Side-chain swaps in a nanobody designed against a RelE/ParE family toxin

The target was a type II toxin-antitoxin system RelE/ParE family toxin from Pseudomonadota.

Target sequence: MRIVRTTLFERSLRKLGASAADLEKLEADIAANPDAGDVIQGLRGARKARFSMAGRGKSGGGRAIYVLVVKKDVAYLLLAYSKKDQADLSPAQRKLLVEIVKELTDG

Starting nanobody, numbered sequentially along its chain: QVQLVESGGGLVQAGGSLRLSCAASGSTGDFLRMGWYRQAPGKQRELVAAILLDIVKKYADSVKGRFTLSRDNAKNTVYLQMNSLKPEDTAVYYCNVYDDGDYWGQGTQVTVSS

Co-folded model of the target and the binder:
């Protein structure tokens, strides 16, 4: 399974300060077990994975949103956020993600 | 705030070509969606072409094979090359970018005469 970081994902990571090691582990975990993440209702099959973030002096409860395109053997990383910063996706984030997932899976 | 500068519209005969450009400024340059919509008189605004996440290009069925969308990420500019133009392509063309919300250009008229 190939892991592809989207520009949205890259941008969300800059806000979190996640280390390269944290990201490498997250990507390896998704690649090893792509369908383990919880399916998110209303996001056309996008999934949510948990990951740990070190080095901020707080427990690193991160979430990564991704979608599988099985025919291409790829997982697209769409967004990352900290549970400390937001409990769930905002309405604006959900609207954007629905559009993105539709385009990635339809075509 | 995001500012959009559109150019390239005009009058052209059927079968002709036009190239639209839209430069976006006032942001970090990481627009998540950039593209073009159009609206003919009495019609709803419709998607013509868009690039999402620098990965996916989407075209309206009516323009596939004739229009080509491209993006210069260094300049935050999208281009729409419109070839084999038809009178049905006559509309106001709007540049659209999405970041933390939708931003729209003022529109540029494209008129294709028979």
């Amino acid at each position: 399974m190939r892991i592809v970081r989207t520009t949205l994902f890259e941008r969300s990571l800059r806000k979190l300060g996640a280390s390269a090691a944290d990201l490498e582990k997250l990507e390896a975990d998704i690649a090893a077990n792509p369908d383990a993440g919880d399916v998110i209702q209303g996001l056309r099959g996008a999934r949510k994975a948990r990951f740990s973030m070190a080095g901020r002096g707080k427990s690193g409860g991160g979430r990564a949103i991704y979608v599988l395109v099985v025919k291409k053997d790829v997982a697209y990383l769409l967004l990352a956020y900290s549970k400390k910063d937001q409990a769930d996706l905002s309405p604006a984030q959900r609207k954007l993600l629905v559009e993105i997932v539709k385009e990635l899976t339809d075509g | 705030q995001v500012q959009l500068v559109e150019s390239g519209g005009g009058l052209v005969q059927a079968g002709g070509s036009l190239r639209l450009s839209c430069a976006a400024s006032g942001s970090t340059g990481d627009f998540l969606r950039m593209g073009w919509y159009r609206q003919a008189p009495g019609k709803q605004r419709e998607l013509v072409a868009a690039i999402l996440l620098d990965i996916v290009k989407k075209y309206a069925d009516s323009v596939k094979g004739r229009f080509t969308l491209s993006r210069d990420n260094a300049k935050n500019t999208v281009y729409l090359q419109m070839n084999s133009l038809k009178p049905e392509d006559t509309a106001v063309y709007y540049c659209n970018v999405y970041d933390d919300g939708d931003y729209w250009g003022q529109g540029t008229q494209v008129t294709v005469s028979s």

All structures, and all judgments of whether a swap strengthened, weakened or preserved binding, were computed rather than measured.

Trial 1 made the swap K58H in the nanobody's CDR2, where Lys58 lay against target Glu103 and formed a salt bridge with it. The prediction was a loss for binding, and the starting design remained the baseline. The variant could not be placed reliably on the target. Histidine is shorter than lysine and mostly uncharged at neutral pH, so it probably could not sustain the bridge.

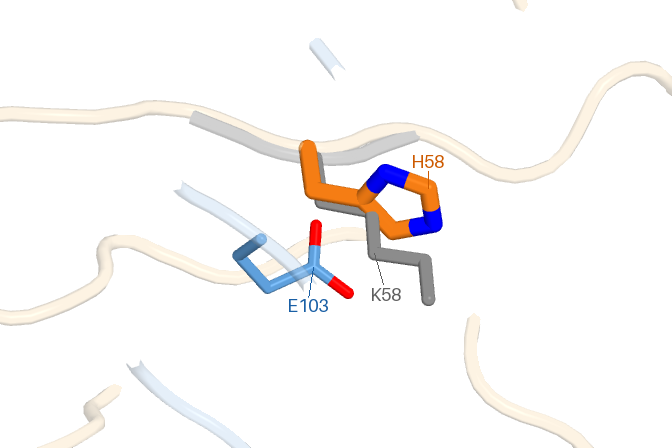
K58H beside target Glu103, overlaid on the earlier pose, with the old side chain gray, the new one orange and target residues blue. Only one of the repeated predictions is pictured each time, with dashes for its possible hydrogen bonds; the text goes by what most predictions agree on, which may be fewer bonds.

Trial 2 tested L53I in CDR2, where Leu53 rested on target Thr6, Leu8 and Ile100. The variant was predicted to bind about as well as the baseline and was not kept. Ile53 retained Thr6 and Ile100, lost Leu8 and gained a backbone hydrogen bond to target Thr7, an apparently even exchange.

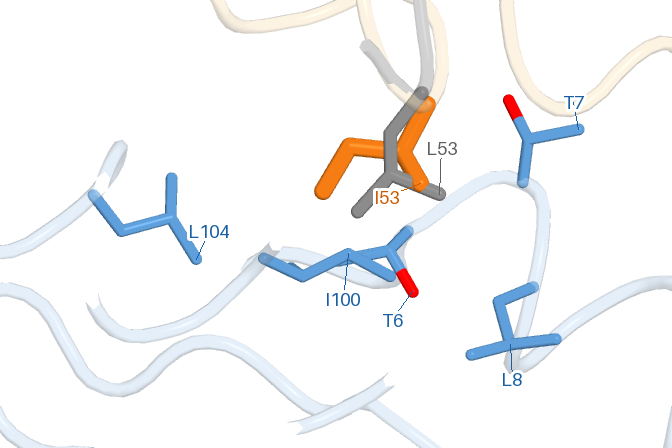
L53I with target Thr6, Thr7, Leu8, Ile100 and Leu104.

Trial 3 introduced D54L at a CDR2 aspartate that only grazed target Thr7. The computed effect on binding was unfavorable, and the swap was dropped. No dependable binding arrangement emerged. So light a contact did not explain the loss, although leucine would have removed both a charge and any side-chain hydrogen bonding.

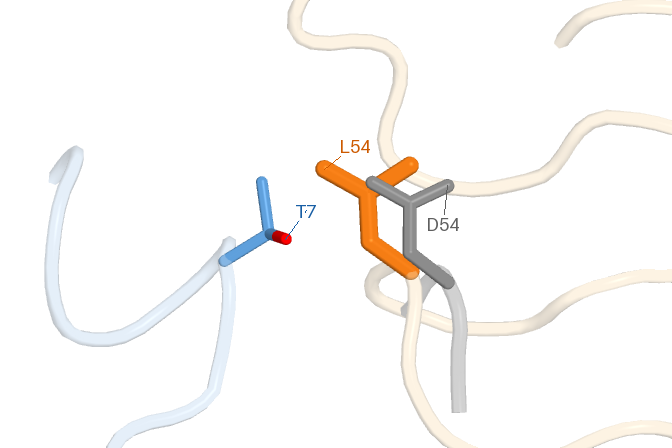
D54L beside target Thr7.

Trial 4 moved to CDR3 with Y98L, replacing a tyrosine that brushed target Ala92 and Leu96. Tighter binding was computed, and the variant became the baseline. Leu98 settled against target Lys95 and Leu96, suggesting that a compact aliphatic side chain fitted this helix better than an aromatic ring. Charged contacts shifted as well. Binder Asp30 exchanged its salt bridge to target Arg14 for bridges to Arg11 and Lys15, binder Asp99 lost its bridge to Arg11, and binder Arg33 came near the like charge of Lys95.

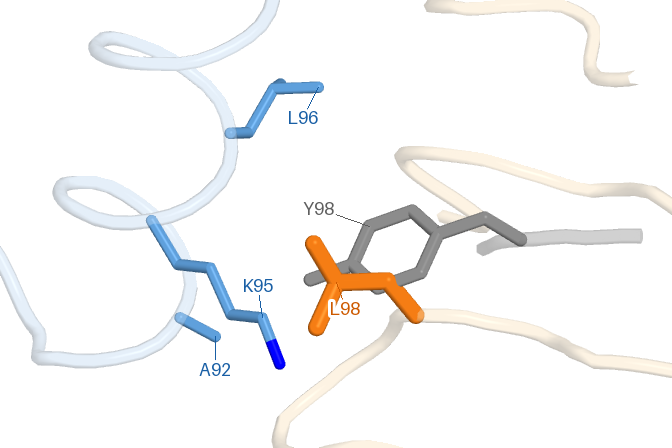
Y98L with target Ala92, Lys95 and Leu96.

Trial 5 applied F31I to a CDR1 phenylalanine with no persistent target contact. The swap yielded a tighter predicted binder and joined Y98L in the baseline. Ile31 made no lasting contact either, and neighboring Leu32 lost its contact with target Leu8. The contacts did not account for the gain, which may have come from a change in how the loop sat.

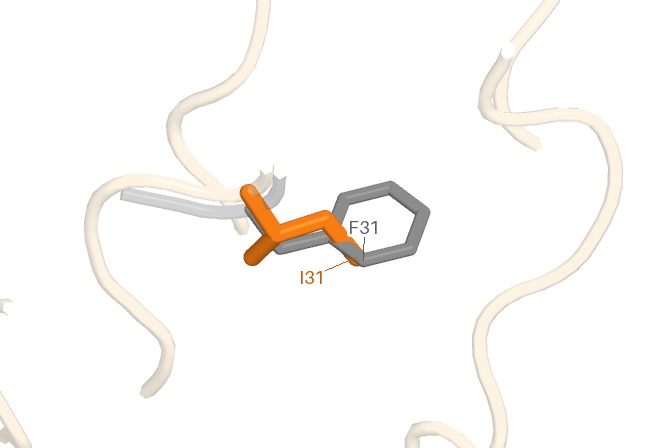
F31I, with no target residue near enough to be drawn.

Trial 6 tested G29E at another CDR1 position that had no regular contact with the target. According to the structural model, binding decreased sharply, and Gly29 was retained. The variant found no well-defined position on the target. Glycine permits backbone angles and tight spaces that other residues tolerate poorly, and the loop may have needed that freedom.

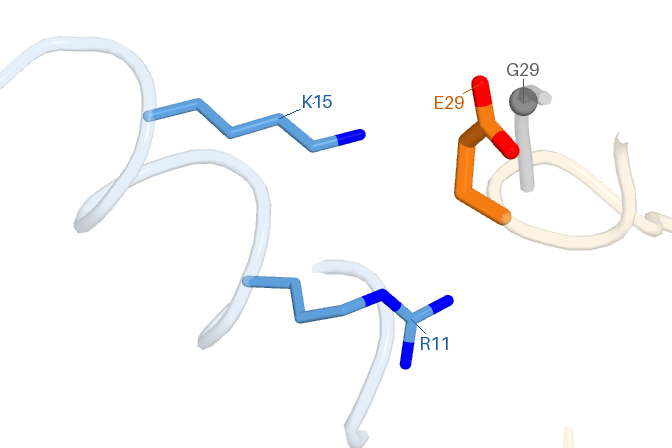
G29E overlaid on the earlier pose, near target Arg11 and Lys15.

Trial 7 made the swap K58R, again replacing the lysine paired with target Glu103. The prediction was a large loss for binding, so the baseline stood. The modelled complex was too uncertain to assign contacts. Arginine preserved the positive charge, which suggested that the size and shape of the charged group also mattered.

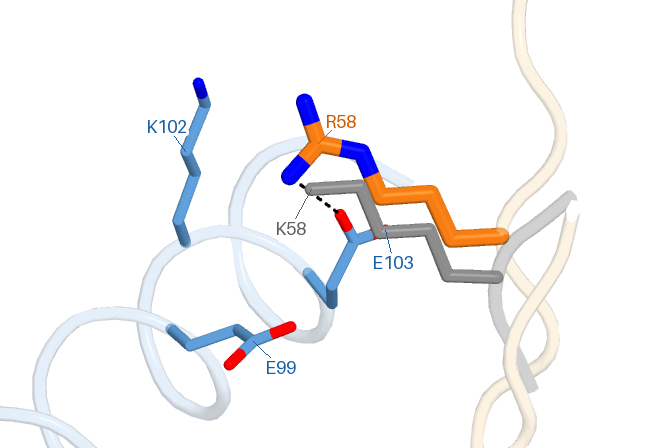
K58R with target Glu99, Lys102 and Glu103.

Trial 8 introduced D54N. In the current baseline, binder Asp54 lay against target Thr7 and hydrogen-bonded to both its side chain and its backbone. The variant was predicted to be a much worse binder and was discarded. It could not be positioned with any certainty. Asparagine is close to aspartate in size but, like the leucine tried earlier, lacks the carboxylate, which was probably the hydrogen-bond acceptor best suited to this end of a target helix.

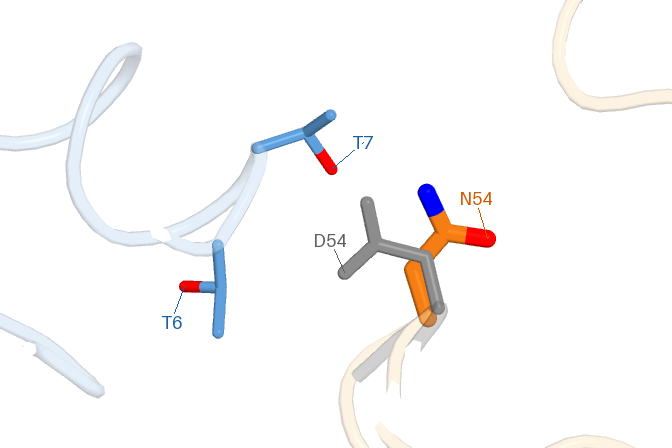
D54N overlaid on the earlier pose, beside target Thr6 and Thr7.

Trial 9 tested L32I in CDR1, where Leu32 sat against target Ala92, Gln93 and Leu96. The computed effect was strongly unfavorable, and leucine stayed. No trustworthy complex was obtained. Isoleucine is similarly hydrophobic but branches nearer the backbone, so the likely problem was shape.

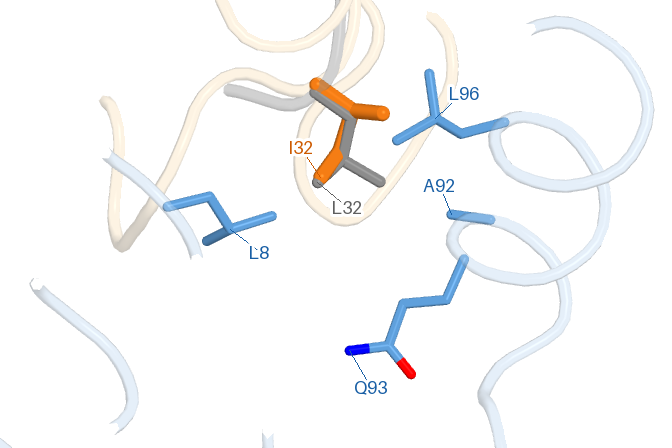
L32I overlaid on the earlier pose, with target Leu8, Ala92, Gln93 and Leu96.

Trial 10 applied L52M in CDR2, where Leu52 was nestled against target Leu96, Glu99 and Ile100. Much weaker binding was computed, and the swap was rejected. Met52 touched the same residues, while binder Arg33 no longer lay against target Glu99. The contacts explained little of so large a loss, though the longer, more flexible methionine may have fitted less snugly.

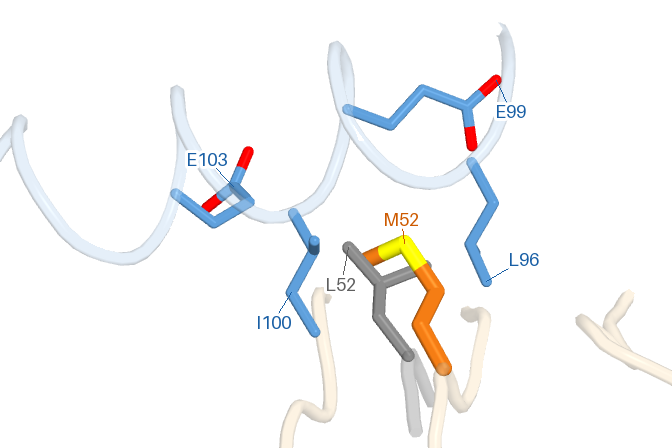
L52M with target Leu96, Glu99, Ile100 and Glu103.

Trial 11 made the swap D99I in CDR3, where the binder's Asp99 now only skimmed target Ala92. It yielded a tighter predicted binder, and the baseline became Y98L/F31I/D99I. Ile99 touched Ala92 just as lightly, and binder Asp30 lost its salt bridge to target Arg11. No new contact explained the gain, but removing an unpaired charge from the edge of the interface may have helped.

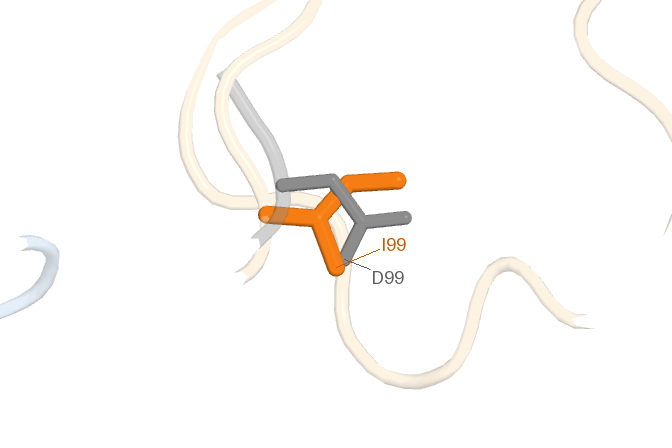
D99I, with no target residue near enough to be drawn.

Trial 12 tested K58Y at the binder lysine that still bridged to target Glu103. According to the structural model, binding fell steeply, and Lys58 was kept. Tyr58 lay against Glu103 but could not form a salt bridge, and the return of the bridge from binder Asp30 to target Arg11 did not compensate. Together with the histidine and arginine variants, this suggested a need for lysine's combination of charge and slender reach.

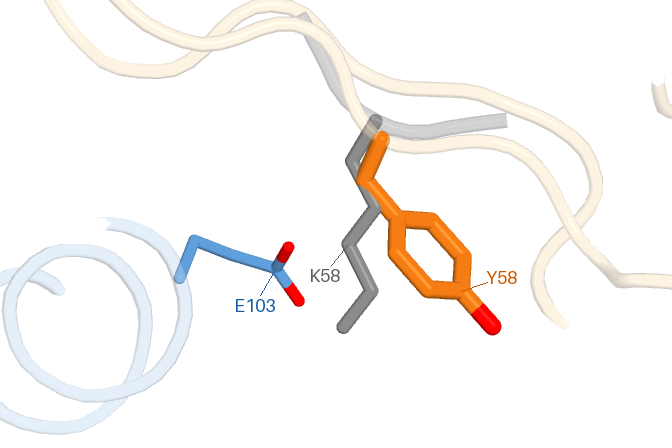
K58Y beside target Glu103.

Trial 13 introduced G101L at a CDR3 glycine in marginal contact with target Ala92. The swap was predicted to make little difference to binding and was not carried forward. Leu101 remained just as peripheral. Binder Asp30 regained its bridge to target Arg11, while binder Leu98 lost contact with target Lys95. The added hydrophobic bulk apparently found little to cover.

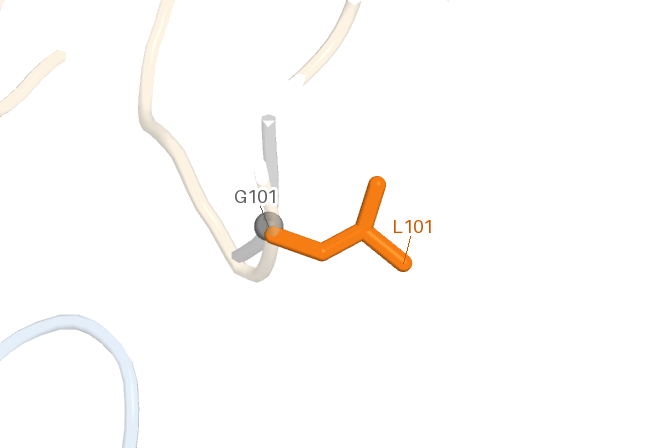
G101L, with no target residue near enough to be drawn.

Trial 14 applied L32M to the binder leucine resting on target Ala92, Gln93 and Leu96. The variant was a worse predicted binder than the baseline and was set aside. Met32 kept those contacts and also reached target Leu8, and the bridge from binder Asp30 to target Arg11 reappeared. However, binder Leu98 lost its hold on target Ala92 and Lys95. As with isoleucine, a different shape seemed to fit less well, here perhaps at a neighbor's expense.

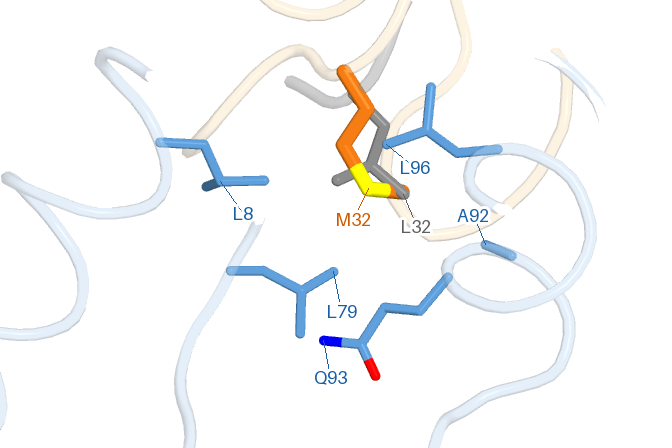
L32M with target Leu8, Leu79, Ala92, Gln93 and Leu96.

Trial 15 tested L52R, replacing the binder leucine set against target Leu96, Glu99 and Ile100. The computed effect was strongly unfavorable, and the baseline was unchanged. The variant had no reliable placement. Although target glutamates lay nearby, a long, charged side chain was probably a poor match for a site lined by Leu96 and Ile100.

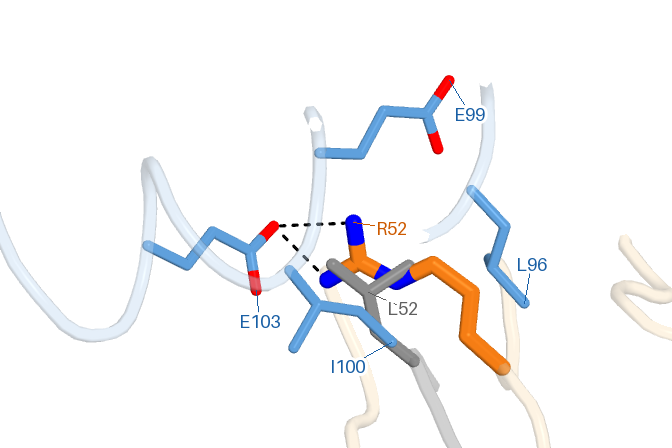
L52R with target Leu96, Glu99, Ile100 and Glu103.

Trial 16 made the swap D102N in CDR3, where Asp102 formed a salt bridge with target Lys95. Far weaker binding was computed, so aspartate was retained. Asn102 had no stable target contact. Binder Leu32, Arg33 and Leu53 also lost their packing against target Gln93, Glu99 and Leu78, respectively. Because the swap changed charge with little change in size, the bridge probably helped seat the wider interface.

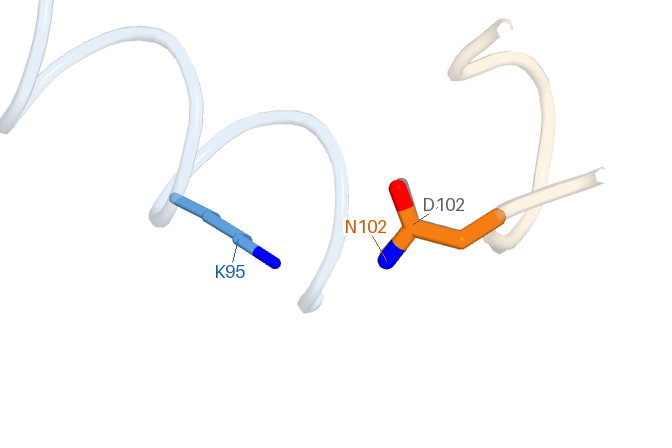
D102N beside target Lys95.

Trial 17 introduced L52P, again replacing the binder leucine in contact with target Leu96, Glu99 and Ile100. It yielded a much looser predicted binder and was not adopted. Pro52 only grazed Leu96 and Ile100. Binder Leu53 lost target Thr6 and Leu78, binder Asp30 lost target Leu8, and binder Arg71 approached the like charge of target Arg11. Proline probably left the site underfilled and may have distorted CDR2. Like methionine and arginine, it lacked the leucine shape that seemed to suit this position.

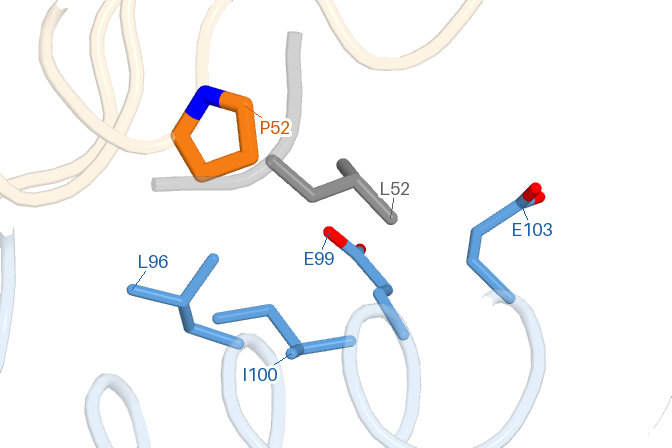
L52P with target Leu96, Glu99, Ile100 and Glu103.

The best design overall was F31I/Y98L/D99I. It was predicted to bind far better than the starting nanobody, and its interface was modelled with confidence.

Final sequence: QVQLVESGGGLVQAGGSLRLSCAASGSTGDILRMGWYRQAPGKQRELVAAILLDIVKKYADSVKGRFTLSRDNAKNTVYLQMNSLKPEDTAVYYCNVLIDGDYWGQGTQVTVSS

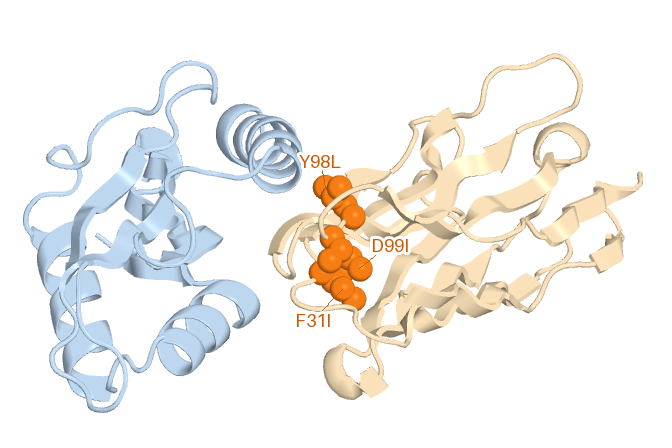
The whole final complex, with the target pale blue, the binder pale orange and the side chains that differ from the start shown as orange spheres.

For this target, the predictions favored closely fitted aliphatic side chains along the helix running from Ala92 to Leu104. Binder Leu32 and Leu98 covered its Ala92 and Leu96 end, Leu52 sat on Leu96, Glu99 and Ile100, and the untested Ile55 and Val56 covered Ile100 and Leu104. Binder Leu53 extended the patch to target Thr6, Leu8, Leu78 and Leu79, and isoleucine was tolerated there when tried in the starting design. Isoleucine was also favored at binder positions 31 and 99, for reasons the contacts left unclear.

Around this core, the predictions favored specific polar partners: binder Asp54 for target Thr7, Lys58 for Glu103 and Asp102 for Lys95. Binder Arg33 also bridged to target Glu99 but was never swapped, while the bridge from binder Asp30 to target Arg11 came and went without tracking the outcomes. The changes to avoid, by these predictions, were neutralizing binder Asp54 or Asp102, replacing Lys58 even with arginine, reshaping Leu32 or Leu52, and putting glutamate in place of Gly29.